# Shaping an antibody against β-L-arabinobiosidase

The target is β-L-arabinobiosidase (HypBA2) from Bifidobacterium longum subsp. longum.

Target sequence: TNVDSASKSTTNVAKDADVTGTTYAEKDTNYPAKNAVDGKTVMESFWGTKGSENKTDTLNIKFKDGKQKIDDIRLYFYQSSSSQTISGYAEPANYKLEYQKDDGTWAPIADQVRTPNYAGANYNRIQFTPVETTTIRVTFTPQAGMAVGVKEIEAYNT

Starting antibody Fv, with heavy (H:) and light (L:) chains each numbered sequentially: VH: QVQLVQSGAEVKKPGASVKVSCKAFGYTFTGHYLHWVRQAPGQGLEWVGWINPNSGDTNYAQKFQGRVTMTRDTSISTAYMELSRLRSDDTAVYYCARVRWGYEAFDIWGQGTMVTVSS VL: DIQMTQSPSSVSASVGDRVTIACRASQSISSYLNWYQQRPGKAPQLLIYAASSLQSGVPSRFSGSGSGTDFTLTINSLQPEDFATYYCQQSYYTPWTFGGGTKLEIK

Predicted structure:
């Protein structure tokens, strides 16, 4: 299952990124924003938004190594199930991807191909025309009655 | 060649329901969201909601929650919007429109379907 | 819900004129601001997305600018086909909302 990963770029520039500016994390729990950038593709921890009063919540990712060229973002969502003790989490209803321009303003990452084209439980790949930026952010709209859990966000130049 | 073709005009009485169809041509139906937007005569545009044709997931403006149902039939590349318990202020042209990922804008619109609600 | 305030509500102009239309959001919408043109009896058509990006096939005399809460559509050197109603629309928060429209009429 790892044959394709061995033949491609392995530099995940989001690993250990500064997540300051993330709008919320479930309080008094083990679900802080840094869990989304610990570099693990098989996730046992996640950033969780349960209890948020915000209509949407934003995960902010400032790359530790400064400006990067990226064209490939991967999102890994946590989903509650009957076999899991952590309840109230499901994939988001929608998510928006933005990059920060040199002047400090934000722009949508246009020209996206999403695989799958809905928020899937474990792995979502978003490919786009490359952008050069220090910072990306992802804004999540939760499903009604649910919260969003992000196991990992990765960013690549492929 | 890319287009959305909607069903014909409807005249309804208050309390009835209407179901408008929107058939997609020239692109992969399940690859993009479809939204519904309406426009009362002489008025501006109002968002009704969206459907993801691949998953069937929907999101409705609160104003329409409980009265609108959006569905699709992927085998014929067609989306539907049903609005129930119609009242005279539901009289409008109803548009379907496509939104591509990352653009978050209505890049292709159907021709519109006039729904008239009169007693 | 995000209120989109569009001004002016109408403008009278001549072929060749430069026209600007303003759109203000009640809170920040980043750059998720779109502009549409609607001719009488027709569906709207996308002109500008992401505040300043020109939709394919739209003439370069149309341009958009702004971010956050204040946005502008500019039409340089008006042509006869530009006399229509223009709407701004935000796509950052659901429900997606439109400005009230600006009717551009020939002088």
């Amino acid at each position: 299952t790892n044959v394709d990963s061995a033949s491609k770029s392995t530099t995940n520039v989001a690993k250990d990124a500064d997540v300051t500016g993330t709008t919320y994390a479930e309080k008094d729990t083990n679900y802080p924003a840094k869990n989304a950038v610990d570099g693990k593709t098989v996730m046992e921890s996640f950033w969780g938004t349960k209890g948020s009063e915000n209509k949407t919540d934003t995960l902010n990712i400032k790359f530790k190594d400064g400006k990067q060229k990226i064209d490939d973002i991967r999102l890994y969502f946590y989903q509650s199930s009957s076999s899991q003790t952590i309840s109230g989490y499901a994939e988001p209803a929608n998510y928006k991807l933005e990059y920060q321009k040199d002047d400090g303003t934000w722009a949508p990452i246009a020209d996206q191909v999403r695989t799958p084209n809905y928020a899937g439980a474990n792995y979502n790949r978003i490919q786009f025309t490359p952008v050069e930026t220090t910072t990306i952010r992802v804004t999540f709209t939760p499903q009604a009655g649910m919260a969003v859990g992000v196991k990992e966000i990765e960013a690549y130049n492929t | 060649q890319v287009q959305l073709v909607q069903s014909g005009a409807e005249v309804k009485k208050p309390g009835a329901s209407v179901k408008v169809s929107c058939k997609a041509f020239g692109y992969t139906f399940t690859g993009h969201y479809l939204h519904w937007v309406r426009q009362a005569p002489g008025q501006g545009l109002e968002w009704v909601g969206w459907i993801n044709p691949n998953s069937g997931d929907t999101n409705y403006a609160q104003k329409f929650q409980g009265r609108v149902t959006m569905t699709r039939d992927t085998s014929i590349s067609t989306a539907y919007m049903e609005l129930s318990r119609l009242r005279s202020d539901d009289t409008a042209v109803y548009y379907c429109a496509r939104v591509r990922w990352g653009y978050e804008a209505f890049d292709i619109w159907g021709q519109g379907t006039m729904v008239t609600v009169s007693s | 819900d995000i209120q989109m305030t569009q001004s002016p509500s109408s403008v009278s102009a001549s072929v060749g004129d430069r026209v600007t239309i303003a759109c203000r959001a009640s809170q920040s919408i980043s750059s998720y601001l779109n502009w549409y043109q609607q001719r009488p009896g027709k569906a709207p058509q996308l002109l500008i997305y992401a505040a300043s990006s020109l939709q394919s096939g739209v003439p370069s005399r149309f341009s958009g600018s702004g971010s956050g809460t204040d946005f502008t559509l500019t039409i340089n050197s008006l042509q006869p086909e530009d006399f229509a109603t223009y709407y701004c629309q935000q796509s950052y928060y659901t429900p997606w909302t439109f400005g009230g429209g600006t009717k551009l009429e020939i002088k």

All structures and changes in binding described here come from computation, not experiment.

## The CDR3 loops and their surroundings

Problem: What does H:Val99Ile/L:Tyr92Trp do to the starting design, our first parent?

Solution: The mutant ranks far worse and is dropped. In the parent, L:Tyr92 rests against target Lys96, while H:Val99 has no lasting contact. The mutant cannot be placed reliably, so contacts do not explain the loss.

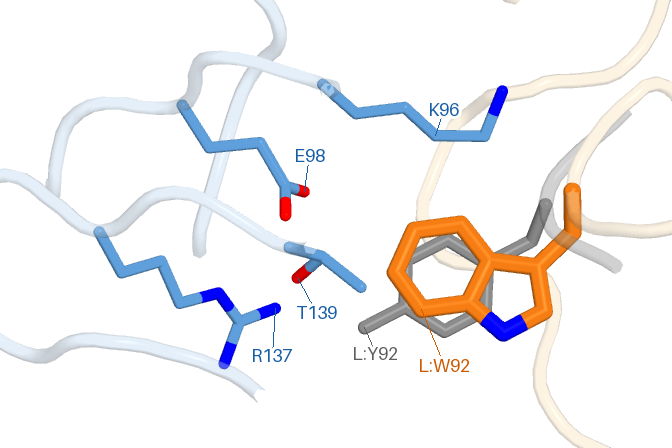
L:Tyr92Trp, with the old side chain gray, the new one orange, and target Lys96, Glu98, Arg137 and Thr139 blue. In every panel, a dashed line is a polar contact in that particular model; a bond that most other predictions lack is treated as absent in the text.

Problem: How does H:Glu104Asp/H:Ala105Tyr in CDR-H3 fare?

Solution: Predicted binding is far weaker, so the parent stays. Originally H:Glu104 only grazes target Lys96, and H:Ala105 has no steady partner. With the shorter acid and bulky ring, no convincing binding mode emerges.

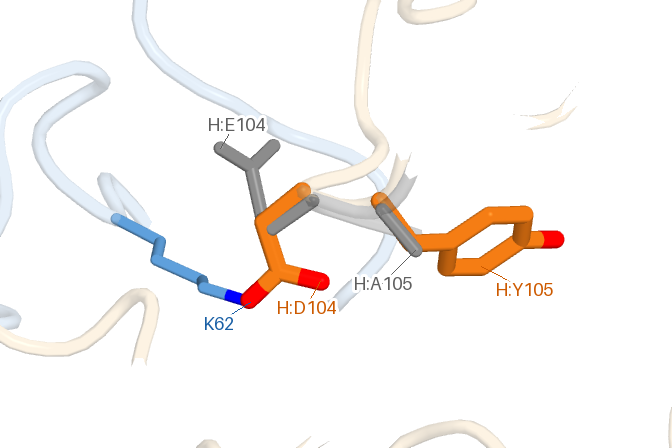
H:Glu104Asp/H:Ala105Tyr with target Lys62, the parent overlaid on the mutant's pose.

Problem: What about H:Glu104Asp/H:Ala105Ser?

Solution: This also falls far behind in the prediction and is discarded. Its placement is again uncertain. Serine is small, so bulk at H:105 is unlikely to explain both losses.

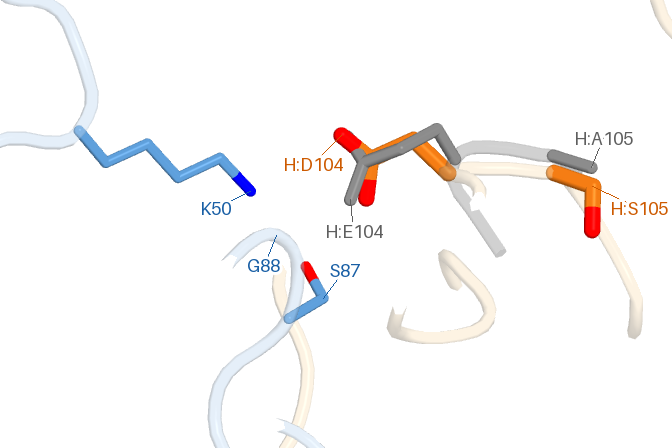
H:Glu104Asp/H:Ala105Ser with target Lys50, Ser87 and Gly88, the parent overlaid on the mutant's pose.

Problem: What follows from L:Tyr92Trp/L:Thr94Tyr/L:Trp96Tyr in CDR-L3?

Solution: The mutant is predicted to bind far better and becomes the parent. L:Trp92 keeps the packing against target Lys96, adds a hydrogen bond to it through its own backbone, and reaches target Thr139. L:Tyr94 trades a backbone hydrogen bond to target Lys55 for a hydrogen bond to Asn94. L:Tyr96 brushes target Asn94 and Lys96, where tryptophan had no steady contact.

The antibody also shifts: H:Tyr103 gains hydrogen bonds to the backbone of target Ile109 and Asp111, while H:Thr30 and H:Asn52 lose theirs to target Asn117. Larger rings at L:92 and L:94 may cover the target's strands better, though no substitution is isolated.

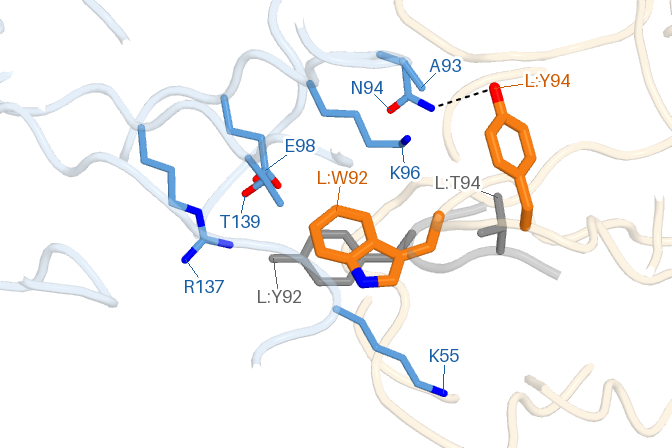
L:Tyr92Trp/L:Thr94Tyr with target Lys55, Asn94, Lys96 and Thr139.

Problem: Where does H:Trp101Thr/L:Ser30Lys/L:Ser31Tyr/L:Tyr93Glu/L:Tyr94Thr rank?

Solution: It ranks far worse and is set aside. In the parent, H:Trp101 lies against target Asn117 and Tyr118, L:Ser31 against Pro108, and L:Tyr93 against Lys55 and Thr56. L:Ser30 and L:Tyr94 hydrogen-bond to target Glu98 and Asn94, respectively. Disturbing so much at once may be why the mutant has no dependable pose.

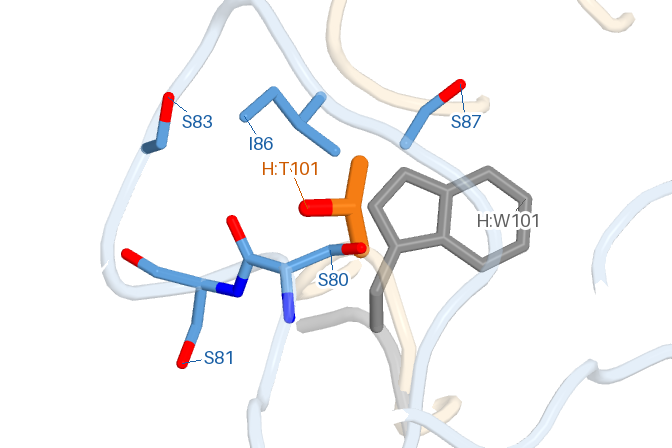
H:Trp101Thr with target Ser80, Ser83 and Ile86, the parent overlaid on the mutant's pose.

Problem: How does H:Tyr33Ala/H:Glu104Asp/L:Gln27Glu/L:Ser53Arg/L:Tyr93Thr compare?

Solution: It comes out ahead in the prediction, and all five substitutions carry forward. L:Arg53 forms a salt bridge with target Asp111, where serine had no steady partner. H:Ala33 hydrogen-bonds through its backbone to target Tyr118, which the old ring only skimmed. L:Thr93 loosens the contact with target Lys55 and Thr56, H:Asp104 grazes target Asn94, and L:27 remains unengaged.

The new charge pair plausibly helps, but its share is unknown. H:Asp104, present in two earlier losses, is evidently tolerable here.

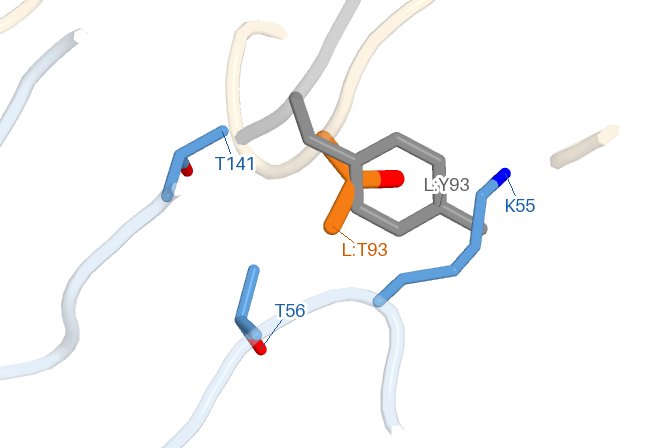
L:Tyr93Thr with target Lys55, Thr56 and Thr141.

## The heavy chain around target Asp111 to Tyr118

Problem: What is the effect of H:Asn52Tyr/H:Asp57Asn/H:Arg100Tyr?

Solution: Predicted binding is weaker, and the parent is kept. H:Tyr52 meets target Tyr118 as asparagine did, H:Asn57 removes a negative charge near target Glu91, and H:Tyr100 gains a faint touch on target Gln112. Elsewhere, H:Asp104 gains a salt bridge to target Lys96, but L:Arg53 loses its own, and H:Trp50 and H:Asn54 lose packing against target Ala93 and Tyr118. These indirect losses may outweigh the gains.

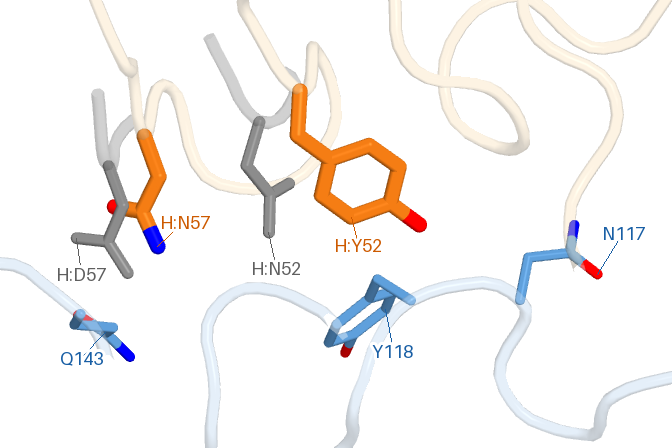
H:Asn52Tyr/H:Asp57Asn with target Asn117, Tyr118 and Gln143.

Problem: What happens with H:Tyr103Thr alone?

Solution: It ranks about level with the parent, which stays. Tyrosine lies against target Pro108 and hydrogen-bonds to the backbone of Ile109 and Asp111, whereas threonine sits against Ala110. New contacts may compensate, including a salt bridge from H:Arg100 to target Asp111.

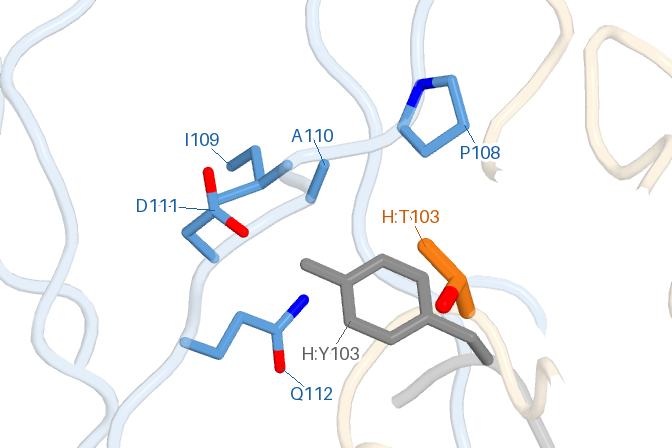
H:Tyr103Thr with target Pro108 through Gln112.

Problem: How does H:Trp101His/H:Gly102Ala perform?

Solution: It ranks slightly better and becomes the parent. Histidine preserves the ring packing against target Asn117 and Tyr118 and adds a hydrogen bond to the Asn117 backbone. Alanine settles against target Gln112 and Arg114, which glycine scarcely reached. A compact polar ring and an added methyl seem to suit this stretch, although L:Trp92 loses its hydrogen bond to target Lys96.

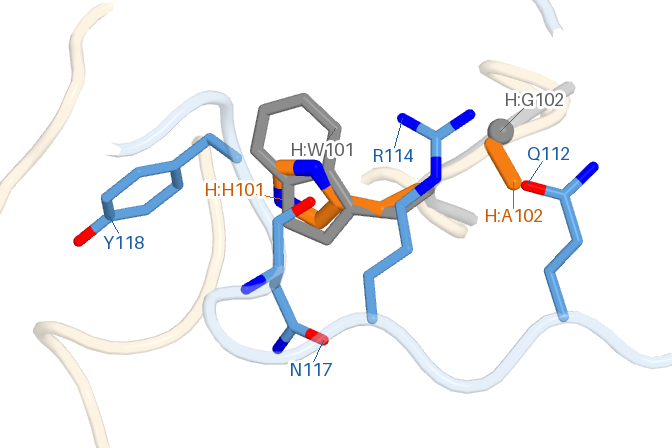
H:Trp101His/H:Gly102Ala with target Gln112, Arg114, Asn117 and Tyr118.

Problem: What comes of H:Asp57Asn/H:Arg100Trp/H:His101Asn?

Solution: The mutant is predicted to bind far worse and is dropped. H:Asn57 gains a hydrogen bond to target Gln143, and H:100 still lacks a steady partner. H:Asn101 loses histidine's contacts with target Asn117 and Tyr118, the likeliest cause of the decline.

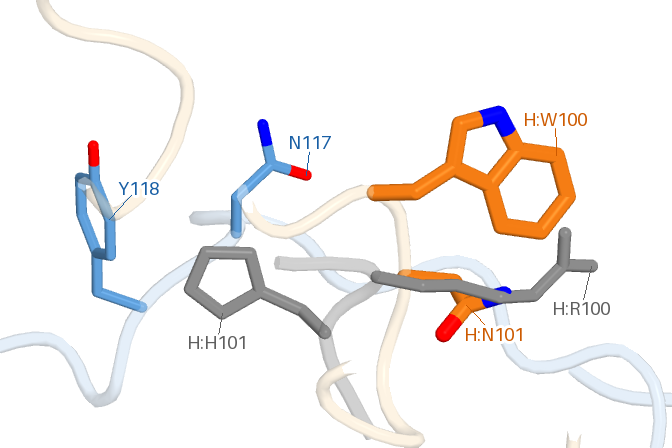
H:Arg100Trp/H:His101Asn with target Asn117 and Tyr118.

Problem: And H:Gly31Ser/H:Asp57Asn?

Solution: Predicted binding is essentially unchanged, so neither is kept. Serine makes glycine's backbone hydrogen bond to target Asn117, which needs no side chain. H:Asn57 again reaches target Gln143, but H:Ala102 slips from target Arg114, so gains and losses may cancel.

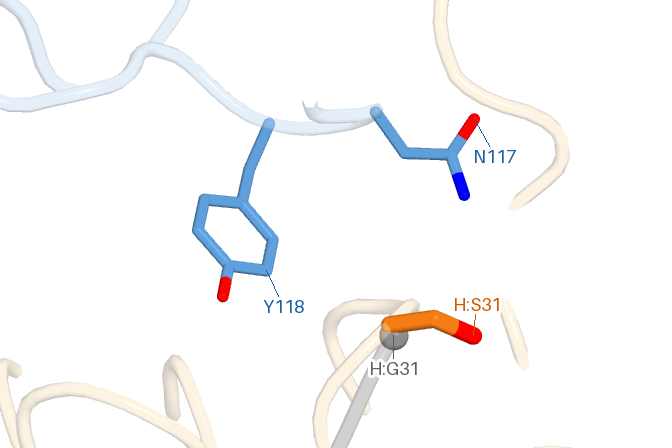
H:Gly31Ser with target Asn117 and Tyr118.

Problem: How does H:Gly31Tyr/H:Ala102Phe turn out?

Solution: It ranks far worse, leaving the parent in place. H:Tyr31 replaces the backbone hydrogen bond to target Asn117 with packing, while H:Phe102 meets the same partners as alanine. H:His101 loses its packing against target Tyr118, and H:Tyr103 its hydrogen bonds to target Asp111 and Gln112. The added bulk may displace its neighbors.

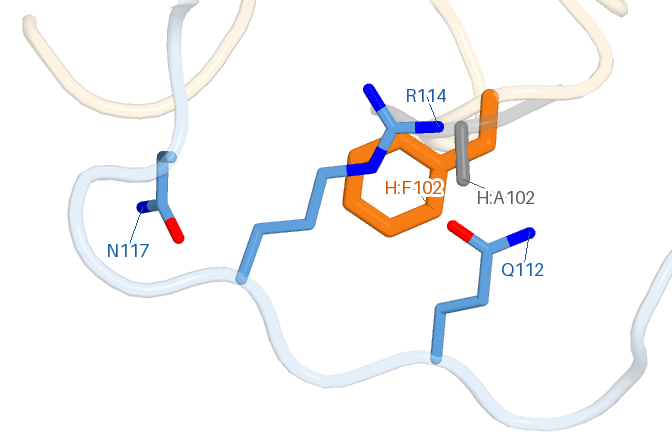
H:Ala102Phe with target Gln112, Arg114 and Asn117.

Problem: What does H:His32Tyr/H:Ala33Phe do in CDR-H1?

Solution: Predicted binding is slightly stronger, and both substitutions are retained. H:Tyr32 leans against target Asn117, replacing histidine's hydrogen bond. H:Phe33 packs against target Tyr118, which alanine by now only grazes, and L:Trp92 regains its hydrogen bond to target Lys96. Fuller aromatic coverage may explain the small gain.

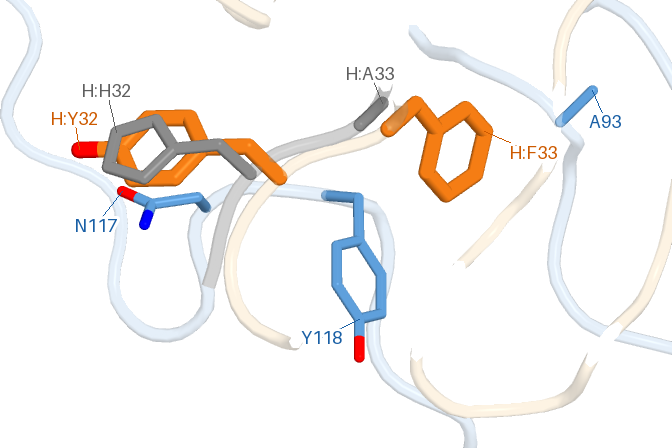
H:His32Tyr/H:Ala33Phe with target Ala93, Asn117 and Tyr118.

## CDR-L1 over the target's strands

Problem: How does L:Tyr32Trp compare with the parent?

Solution: The two rank about equally, and tyrosine stays. Both rings cover target Lys96, Glu98 and Pro108. Tryptophan adds a hydrogen bond to Glu98, perhaps offset by the one H:Asn54 loses to target Tyr118.

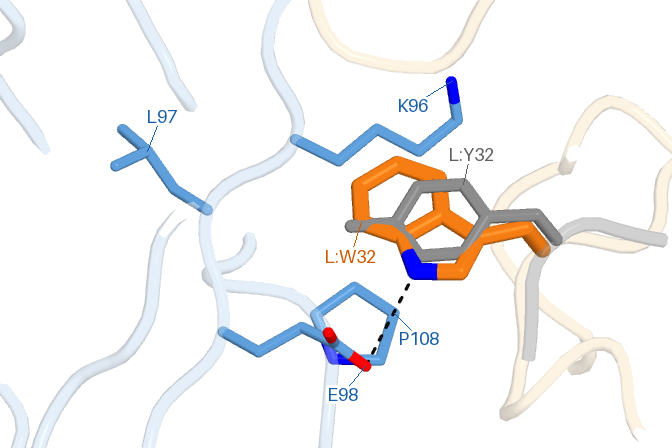
L:Tyr32Trp with target Lys96, Leu97, Glu98 and Pro108.

## The whole interface

The best design is the parent established by H:His32Tyr/H:Ala33Phe. It ranks far better than the start, and its interface is predicted with confidence.

Final sequence: VH: QVQLVQSGAEVKKPGASVKVSCKAFGYTFTGYFLHWVRQAPGQGLEWVGWINPNSGDTNYAQKFQGRVTMTRDTSISTAYMELSRLRSDDTAVYYCARVRHAYDAFDIWGQGTMVTVSS VL: DIQMTQSPSSVSASVGDRVTIACRASESISSYLNWYQQRPGKAPQLLIYAASRLQSGVPSRFSGSGSGTDFTLTINSLQPEDFATYYCQQSWTYPYTFGGGTKLEIK

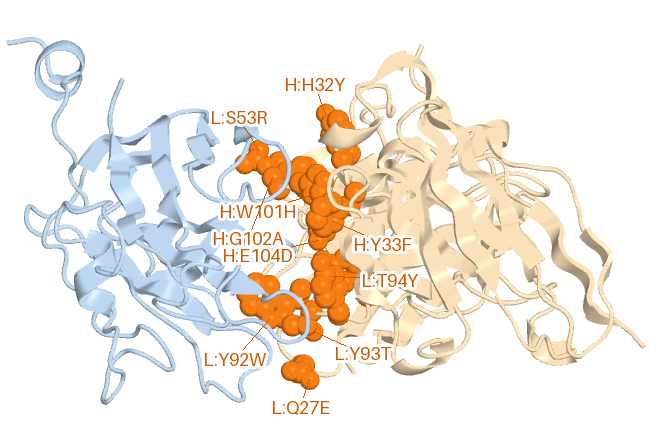
The final complex, with the target pale blue, the binder pale orange, and side chains that differ from the start as orange spheres.

On the light chain, the predictions favor aromatics at L:32 and L:92 around target Lys96, tyrosine at L:94 reaching target Asn94 and Thr141, and serine at L:30 hydrogen-bonding to target Glu98.

On the heavy chain, they favor rings at H:32, H:33 and H:101 around target Asn117 and Tyr118, with small residues at H:31 and H:102. H:Tyr103 hydrogen-bonds to the target's backbone, though threonine ranks similarly.

They disfavor mutants that lose the H:101 ring, put large rings at both H:31 and H:102, or change H:104 and H:105 together. Most of this evidence comes from combined substitutions, so preferences at single positions remain inferences.